The target was the GYD domain from Halobacteria, which may be one domain of a larger protein, and the binder was a nanobody (VHH).

Target sequence: MPTYITHVDVDGDEYQNPQELASIWGSIREDVRQLGGEILDTHVVLGPYDFDVRFEVSDDWEAFQVTQVIERHGLDTETMQALPIERLGEVVEDV

Starting nanobody: DVQLVESGGGLVQPGGSLRLSCAASGFYFELNAMGWFRQAPGKEREFIGAIRGITGYIYYADSEQGRFTISRDNSKNTLYLQMNSLRPEDTAVYYCAKNGRLRGGSLTVEDVKYWGQGTLVTVSS

A model of the two together, with the target as the first chain:
Amino acid sequence: MPTYITHVDVDGDEYQNPQELASIWGSIREDVRQLGGEILDTHVVLGPYDFDVRFEVSDDWEAFQVTQVIERHGLDTETMQALPIERLGEVVEDV
Amino acid sequence: DVQLVESGGGLVQPGGSLRLSCAASGFYFELNAMGWFRQAPGKEREFIGAIRGITGYIYYADSEQGRFTISRDNSKNTLYLQMNSLRPEDTAVYYCAKNGRLRGGSLTVEDVKYWGQGTLVTVSS
């Protein structure tokens, strides 16, 4: 399955406190599974985004659906497909 | 009700320093991205920098030259702007801003949900 990374920003107006924000990830994980995908990893990040979510789904259309699942919880996303680092070695070897 | 009250503005000589404060109320301070803008006479509001709510990560506008420092005190619900080595071109009304989408560490005027009333900083001999 293709892997995707999405950078997530929080709209703080959607949440009463940090515990409420922490509580949504169980629901998000379940909703992604119902789409046929899987959340592989989620991190709080120190940078230009609040969270980093790595997930698997079958194609770009399903990846878009995952982003909508996440965004419905009052989050913004910026999503990219991730390729294994080994693909870079294939470029070098073909020369 | 969301309230943002800026203070600490005034007249200062070139090369001087000033610390602005933004007292915030009506929301959970630590969950919300906040930032500073300024507006010089006859100019558009200009982004200075922002702080993310969750992580406290701080961004400055690309034009920022390291003279300004953003900080916050979560126990006082207060955002700060420390301004050093002030120049006449820093003369502006300084605005505290709450919320808006901080995409890639940048914030546009159109993304801001709430503004303070502003505090005037005048840098002059």
């Amino acid at each position: 399955m293709p892997t995707y990374i999405t950078h997530v920003d929080v709209d703080g107006d959607e949440y009463q406190n940090p515990q409420e924000l922490a509580s949504i990830w169980g629901s998000i994980r379940e909703d992604v599974r119902q789409l046929g995908g899987e959340i592989l990893d989620t991190h709080v990040v120190l940078g230009p985004y609040d969270f980093d979510v790595r997930f698997e789904v079958s194609d770009d259309w399903e990846a878009f659906q995952v982003t909508q699942v996440i965004e419905r919880h009052g989050l913004d996303t910026e999503t990219m497909q991730a390729l294994p680092i080994e693909r870079l070695g294939e470029v070098v070897e073909d020369v | 009700d969301v309230q943002l009250v800026e203070s600490g503005g005034g007249l200062v000589q070139p090369g001087g320093s000033l610390r602005l404060s933004c007292a915030a109320s009506g929301f959970y301070f630590e969950l919300n991205a906040m930032g500073w803008f300024r507006q010089a006479p006859g100019k558009e509001r200009e982004f200075i920098g922002a702080i993310r709510g969750i992580t406290g990560y701080i961004y400055y506008a690309d034009s920022e030259q390291g003279r300004f420092t953003i900080s916050r005190d979560n126990s006082k619900n207060t955002l700060y702007l420390q301004m050093n080595s002030l120049r006449p071109e820093d003369t502006a009304v300084y605005y505290c801003a709450k919320n808006g989408r901080l995409r890639g560490g940048s914030l546009t005027v159109e993304d801001v949900k709430y503004w303070g009333q502003g505090t005037l900083v005048t840098v002059s001999s």

The target's site consisted of an acidic stretch around D9, D11 and D13, a run from Y15 to L21, the segment from V44 to F51, and G74 to D76. Numbering is sequential along each chain and follows no antibody scheme. All structures and changes in binding described here were predicted, and none was measured.

Each candidate was made from the baseline, the best design up to that point. The first baseline was the starting nanobody, which could not be placed on the target with confidence.

Substituting Y to N at position 57, Y to E at position 59 and R to N at position 101 left the nanobody a weaker predicted binder. The candidate lost two aromatic rings in CDR2 and a positive charge in CDR3. It was more negative, which may suit an acidic target poorly, but it had no reliable pose to test that idea against.

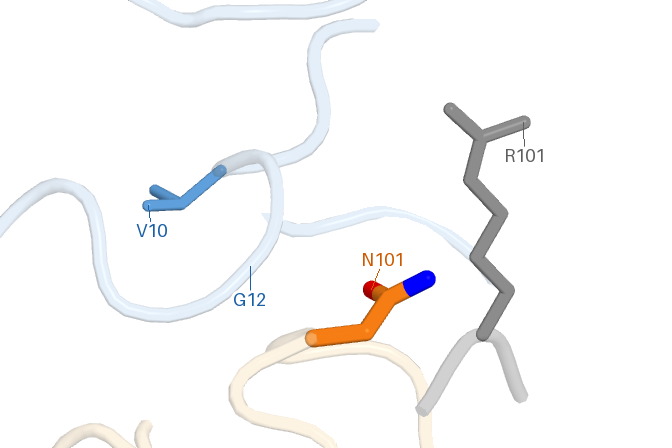
R to N at position 101 near target V10 and G12, with the old binder laid onto the new pose; in all close-ups the old side chain is gray, the new one orange and target residues blue. Each close-up shows one of several predicted models, with close polar atoms joined by dashes; the description keeps to bonds found in a majority of the models.

For the binder carrying L to V at position 31, N to G at position 99 and Y to W at position 114, predicted association was disfavored relative to the baseline. These substitutions spanned CDR1 and CDR3. Neither design settled on the target, and the loss could not be assigned to any one position.

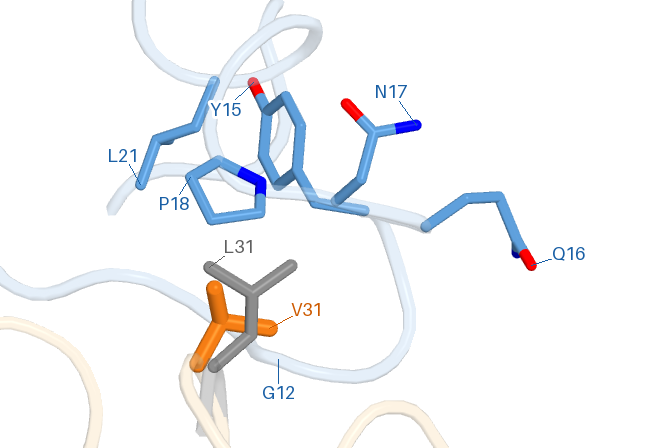
L to V at position 31, with target G12, Y15 to P18, and L21.

The binder was altered by R to G at position 103, and its modelled grip loosened. Glycine removes a charge and frees the CDR3 backbone, but with placement uncertain before and after, no contact explained the result.

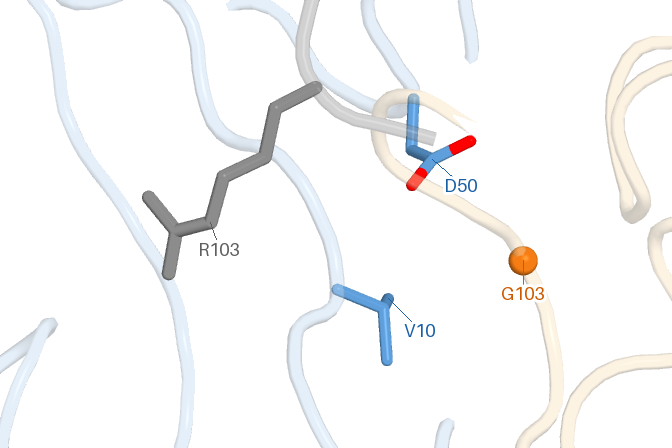
R to G at position 103 near target V10 and D50, with the old binder laid onto the new pose.

What R to L at position 52 produced was weaker predicted binding. A positive side chain in CDR2 became hydrophobic. Lost attraction to the acidic target was a plausible cause, though the binding geometry remained unresolved.

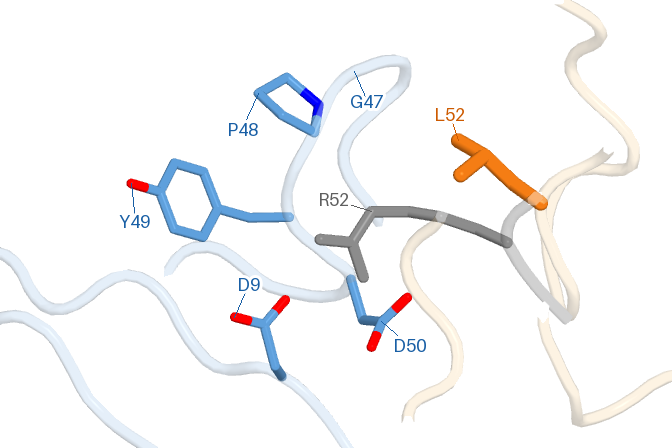
R to L at position 52, with target D9 and G47 to D50.

Checked in silico, L to I at position 31 looked like a downgrade. Isoleucine matches leucine in size but branches nearer the backbone, so shape may have mattered at this CDR1 position. There were no dependable contacts to compare.

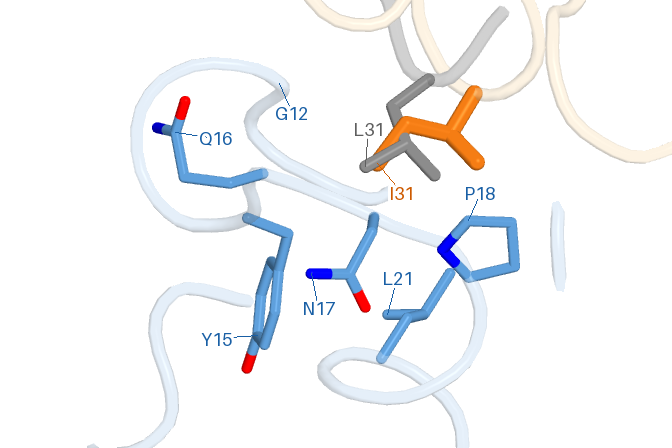
L to I at position 31, with target G12, Y15 to P18, and L21.

Substituting N to M at position 32 left a binder predicted to be weaker. A short amide able to form hydrogen bonds gave way to a longer, nonpolar side chain in CDR1. Without a trustworthy pose, the cause stayed open.

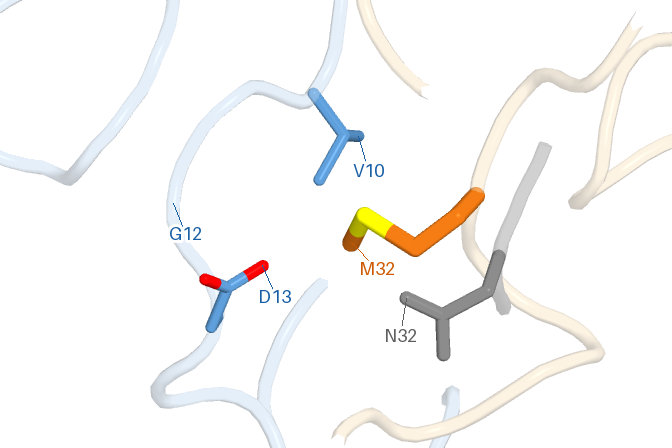
N to M at position 32, with target V10, G12 and D13.

For the binder carrying K to I at position 113, computed association was on par with the baseline. The lysine had no assignable contacts, and the new CDR3 isoleucine only grazed target D13, an acid to which it could offer little. The substitution was not kept.

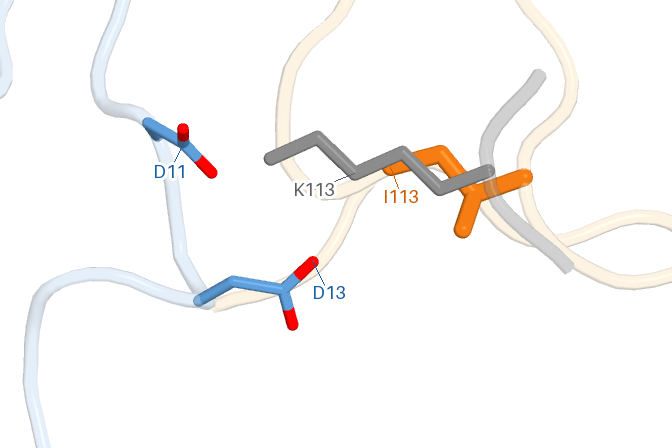
K to I at position 113, with target D11 and D13.

The binder was altered by L to Y at position 31, which loosened its predicted hold. A bulkier aromatic side chain may have fitted CDR1 less well, but neither design docked clearly enough to tell. The starting nanobody was still the baseline.

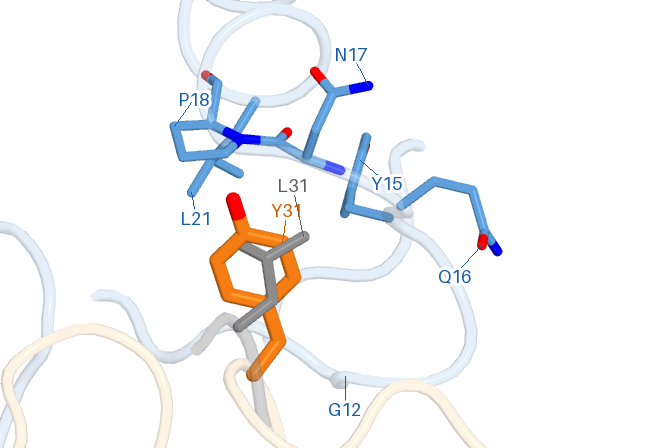
L to Y at position 31, with target G12, Y15 to P18, and L21.

What R to K at position 52, N to L at position 99 and R to G at position 103 produced together was tighter predicted binding, and this candidate became the baseline. A defined pose emerged. Binder K52 formed salt bridges with target D9 and D50, hydrogen-bonded to the backbone of P48, and rested against P48 and Y49. Lysine's compact charged tip is well suited to sitting among two carboxylates and a carbonyl.

In CDR3, the backbone of G103 hydrogen-bonded to target Y49, while L99 made no lasting contact. The contacts pointed to K52, but no candidate isolated that substitution, so the gain belonged to the set. That set included the glycine that had been unfavorable alone.

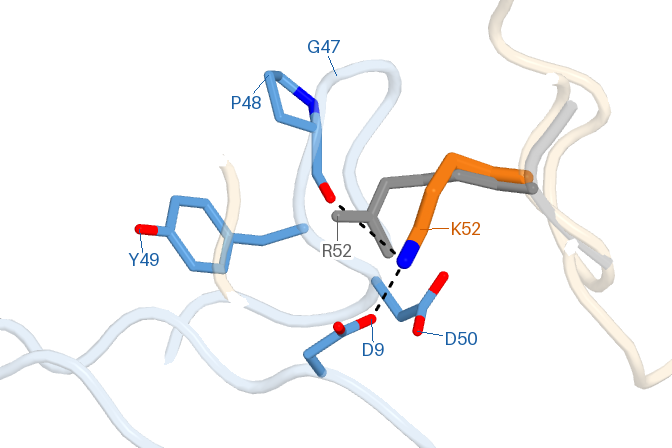
R to K at position 52, with target D9, P48, Y49 and D50.

Checked in silico, the combination of L to V at position 31, Y to N at position 57 and K to L at position 113 looked like a severe downgrade. In the baseline, binder L31 lay against target Y15, N17 and P18, binder Y57 covered target L46 and G47, and binder K113 formed salt bridges with target D11 and D13. The candidate lost its defined pose. Shrinking two packing side chains while removing a charge probably weakened several supports at once.

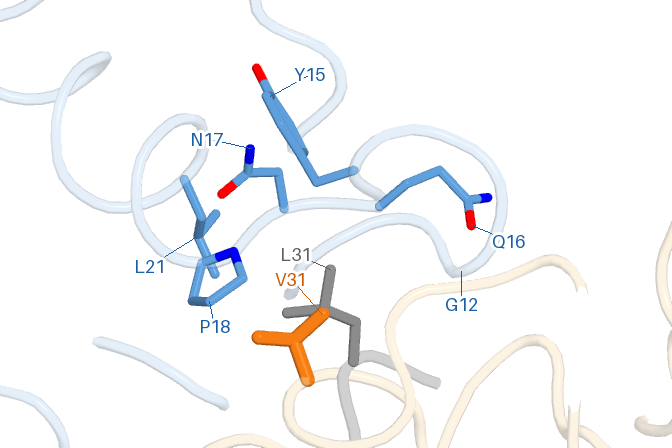
L to V at position 31, with target G12, Y15 to P18, and L21.

Substituting R to F at position 101 left the nanobody a far weaker predicted binder. The CDR3 arginine had leaned on target D76 and formed a salt bridge with it, and with phenylalanine no reliable pose remained. This baseline seemed to depend on that charge pair, which an uncharged ring could not supply.

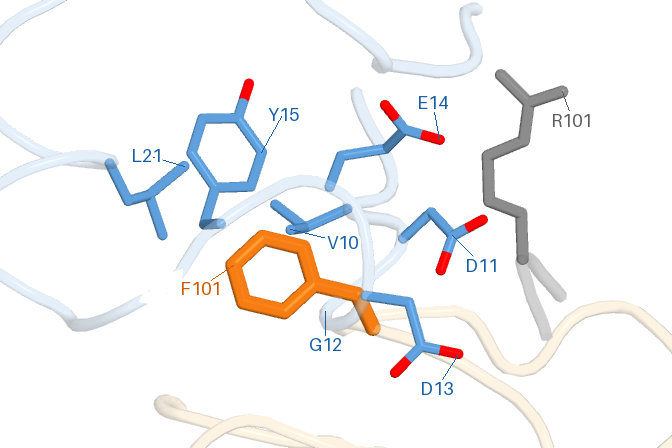
R to F at position 101, with the candidate laid onto the earlier pose near target V10 to Y15 and L21.

For the binder carrying K to F at position 52, predicted association was strongly disfavored relative to the baseline. Phenylalanine could replace neither the salt bridges to target D9 and D50 nor the hydrogen bond to the P48 backbone, and the nanobody no longer docked clearly. As with leucine earlier, a hydrophobic side chain appeared ill suited to this position.

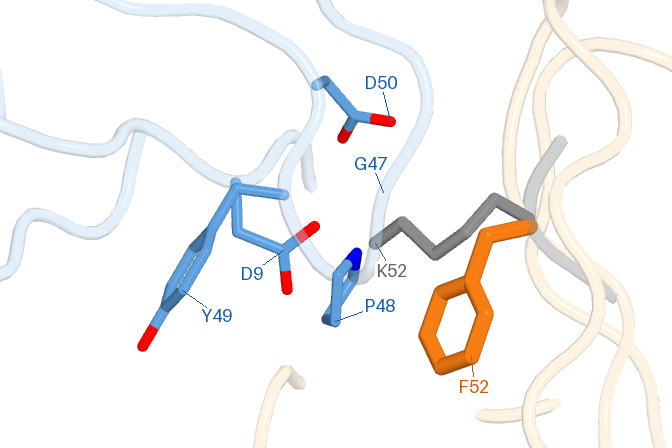
K to F at position 52, with the candidate laid onto the earlier pose near target D9 and G47 to D50.

The binder was altered by K to Q at position 52, Y to Q at position 57 and K to H at position 113. Its modelled grip was greatly loosened, and its placement became uncertain. Glutamine is neutral and histidine mostly so, which probably cost the salt bridges to target D9, D50, D11 and D13. The ring that had covered target L46 and G47 went too, so the separate effects could not be untangled.

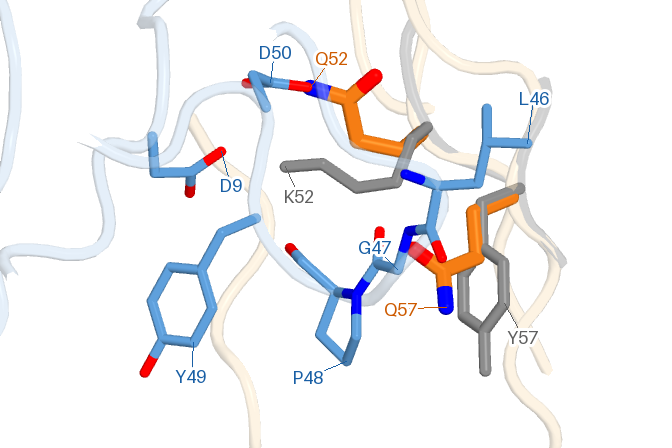
K to Q at position 52 and Y to Q at position 57, with the candidate laid onto the earlier pose near target D9 and L46 to D50.

What L to T at position 102 produced was tighter computed binding, and the substitution was carried forward. This CDR3 residue kept its backbone hydrogen bond to target D9 and added a hydrogen bond to the backbone of target P48. Threonine has a hydroxyl that leucine lacks, and tying two parts of the site together with it probably accounted for the gain.

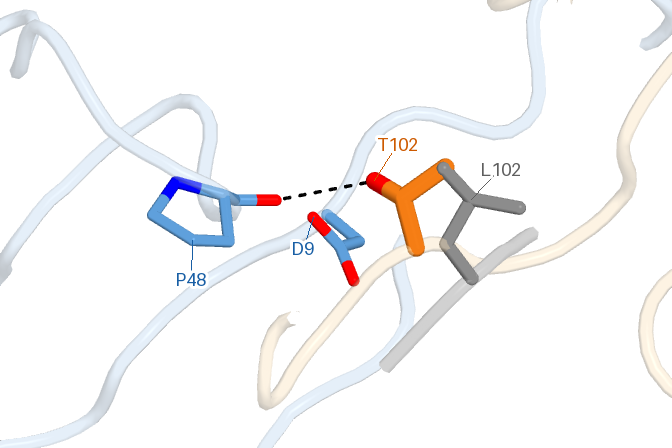
L to T at position 102, with target D9 and P48.

Checked in silico on this baseline, R to F at position 101 looked like an upgrade, and it was kept. With T102 beside it, the arginine had only brushed target D9 and D76. The phenylalanine packed against target D9, V10, D11, L75 and D76, and binder L31 gained a contact with target G12.

The same substitution had been very costly earlier, and the two baselines differed only at position 102. A likely reading was that T102 held the loop in a way that no longer relied on the arginine's salt bridge, leaving a ring free to use the nonpolar surface of target V10 and L75.

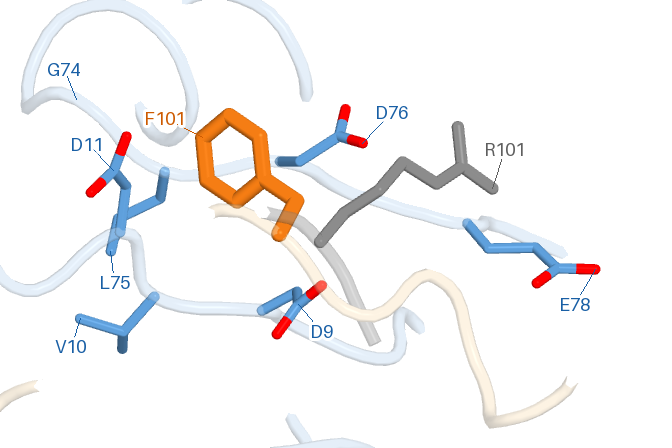
R to F at position 101, with target D9 to D11, G74 to D76, and E78.

Substituting L to S at position 31 left a weaker binder in the prediction. Leucine had touched target G12, Y15, N17 and P18, whereas serine touched G12 and Q16 and hydrogen-bonded to the G12 backbone. Binder Y28 also shifted from target N17 and P18 to Q16, and binder K52 lost its packing against target Y49. The new hydrogen bond apparently did not repay the lost hydrophobic contact, and leucine stayed.

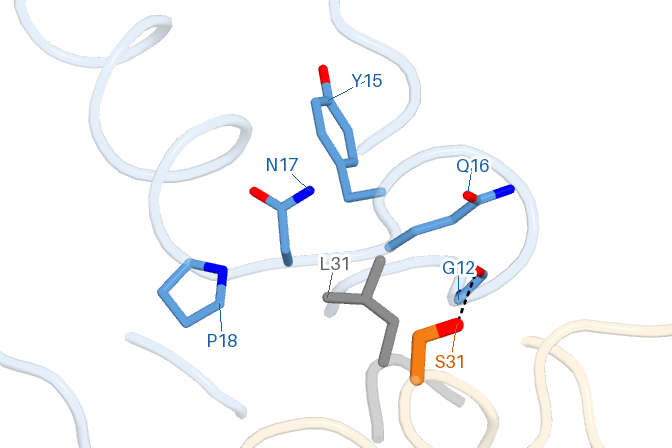
L to S at position 31, with target G12 and Y15 to P18.

For the binder carrying Y to T at position 28, A to N at position 33 and I to L at position 54, predicted association was favored over the baseline, and all three were carried forward. In CDR1, N33 hydrogen-bonded to the backbone of target V10, where alanine had made no persistent contact. In CDR2, L54 kept isoleucine's contact with target L21 and also reached D50 and F51.

Against that, T28 only skimmed target Y15 and Q16, where tyrosine had rested on N17 and P18, and binder L31 lost target G12. The added hydrogen bond and broader packing plausibly outweighed these losses, but none of the substitutions was tested alone.

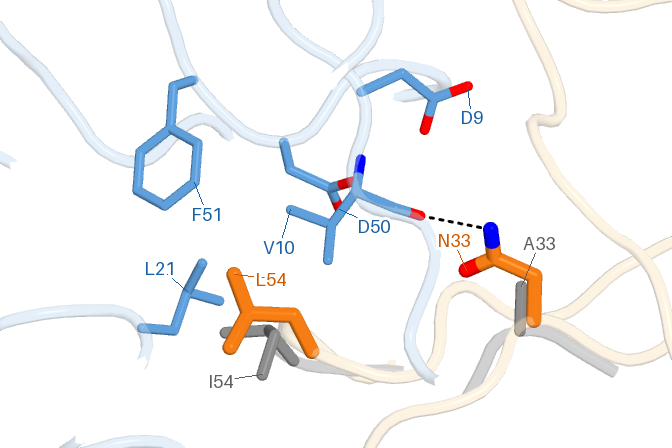
I to L at position 54 and A to N at position 33, with target D9, V10, L21, D50 and F51.

The binder was altered by S to R at position 106, and its expected grip stayed about as it was. The CDR3 serine had no stable partner, while arginine formed a salt bridge with target E78. A charge pair at the rim of a site may gain little once the costs of shedding water and ordering a long side chain are paid. The baseline was retained.

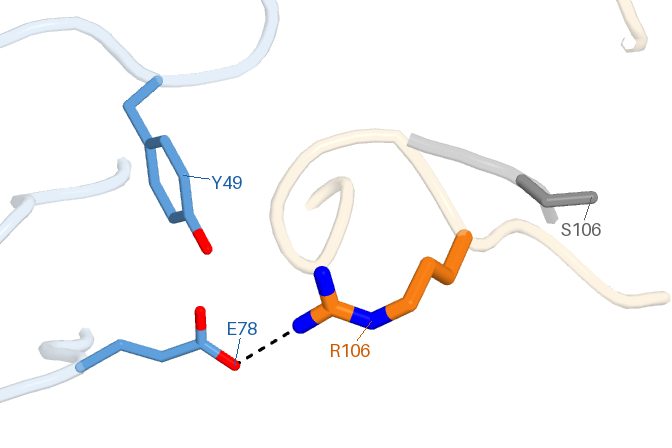
S to R at position 106, with target Y49 and E78.

What E to S at position 30 produced was essentially unaltered predicted binding. Neither side chain at this CDR1 position engaged the target consistently, which probably explained why removing a negative charge made little difference. The substitution was not adopted.

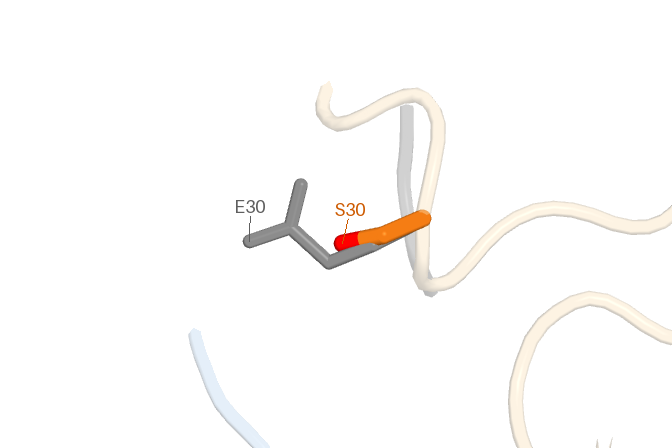
E to S at position 30, with no target residue close enough to be drawn.

The best design overall was the baseline carrying T28, N33, K52, L54, L99, F101, T102 and G103. It was predicted to bind far better than the starting nanobody, through a confidently modelled interface.

Final nanobody: DVQLVESGGGLVQPGGSLRLSCAASGFTFELNNMGWFRQAPGKEREFIGAIKGLTGYIYYADSEQGRFTISRDNSKNTLYLQMNSLRPEDTAVYYCAKLGFTGGGSLTVEDVKYWGQGTLVTVSS

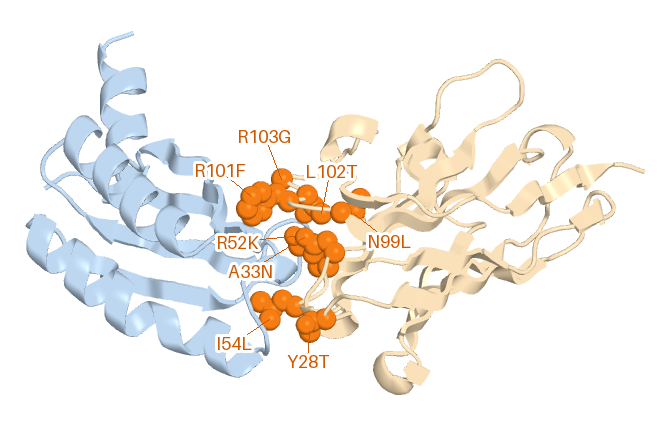
The whole final complex, with the target pale blue, the binder pale orange and the side chains that differ from the start as orange spheres.

Against this target, the predictions favored positive charges placed directly at the site's acidic clusters. Binder K52 paired with target D9 and D50, binder K113 with target D11 and D13, and binder K98 with target D13. Around those charges they favored hydrophobic and aromatic packing: leucine at 31 against target Y15 to P18, leucine at 54 against target L21 and F51, and binder T55, Y57 and Y59 along target L46 to P48. Phenylalanine at 101 suited the surface around target V10 and L75, but only once threonine occupied 102.

Small or polar residues supplied hydrogen bonds in the favored design. Binder N32, N33 and T102 reached the target backbone at D13, V10 and P48 respectively, and the backbones of binder T102 and G103 held target D9.

The predictions argued against hydrophobic residues at 52, methionine at 32, and isoleucine, tyrosine or serine in place of L31. They also disfavored combinations that removed Y57 along with interface lysines. Changing charge at the periphery, at binder positions 30 and 106, brought no predicted benefit.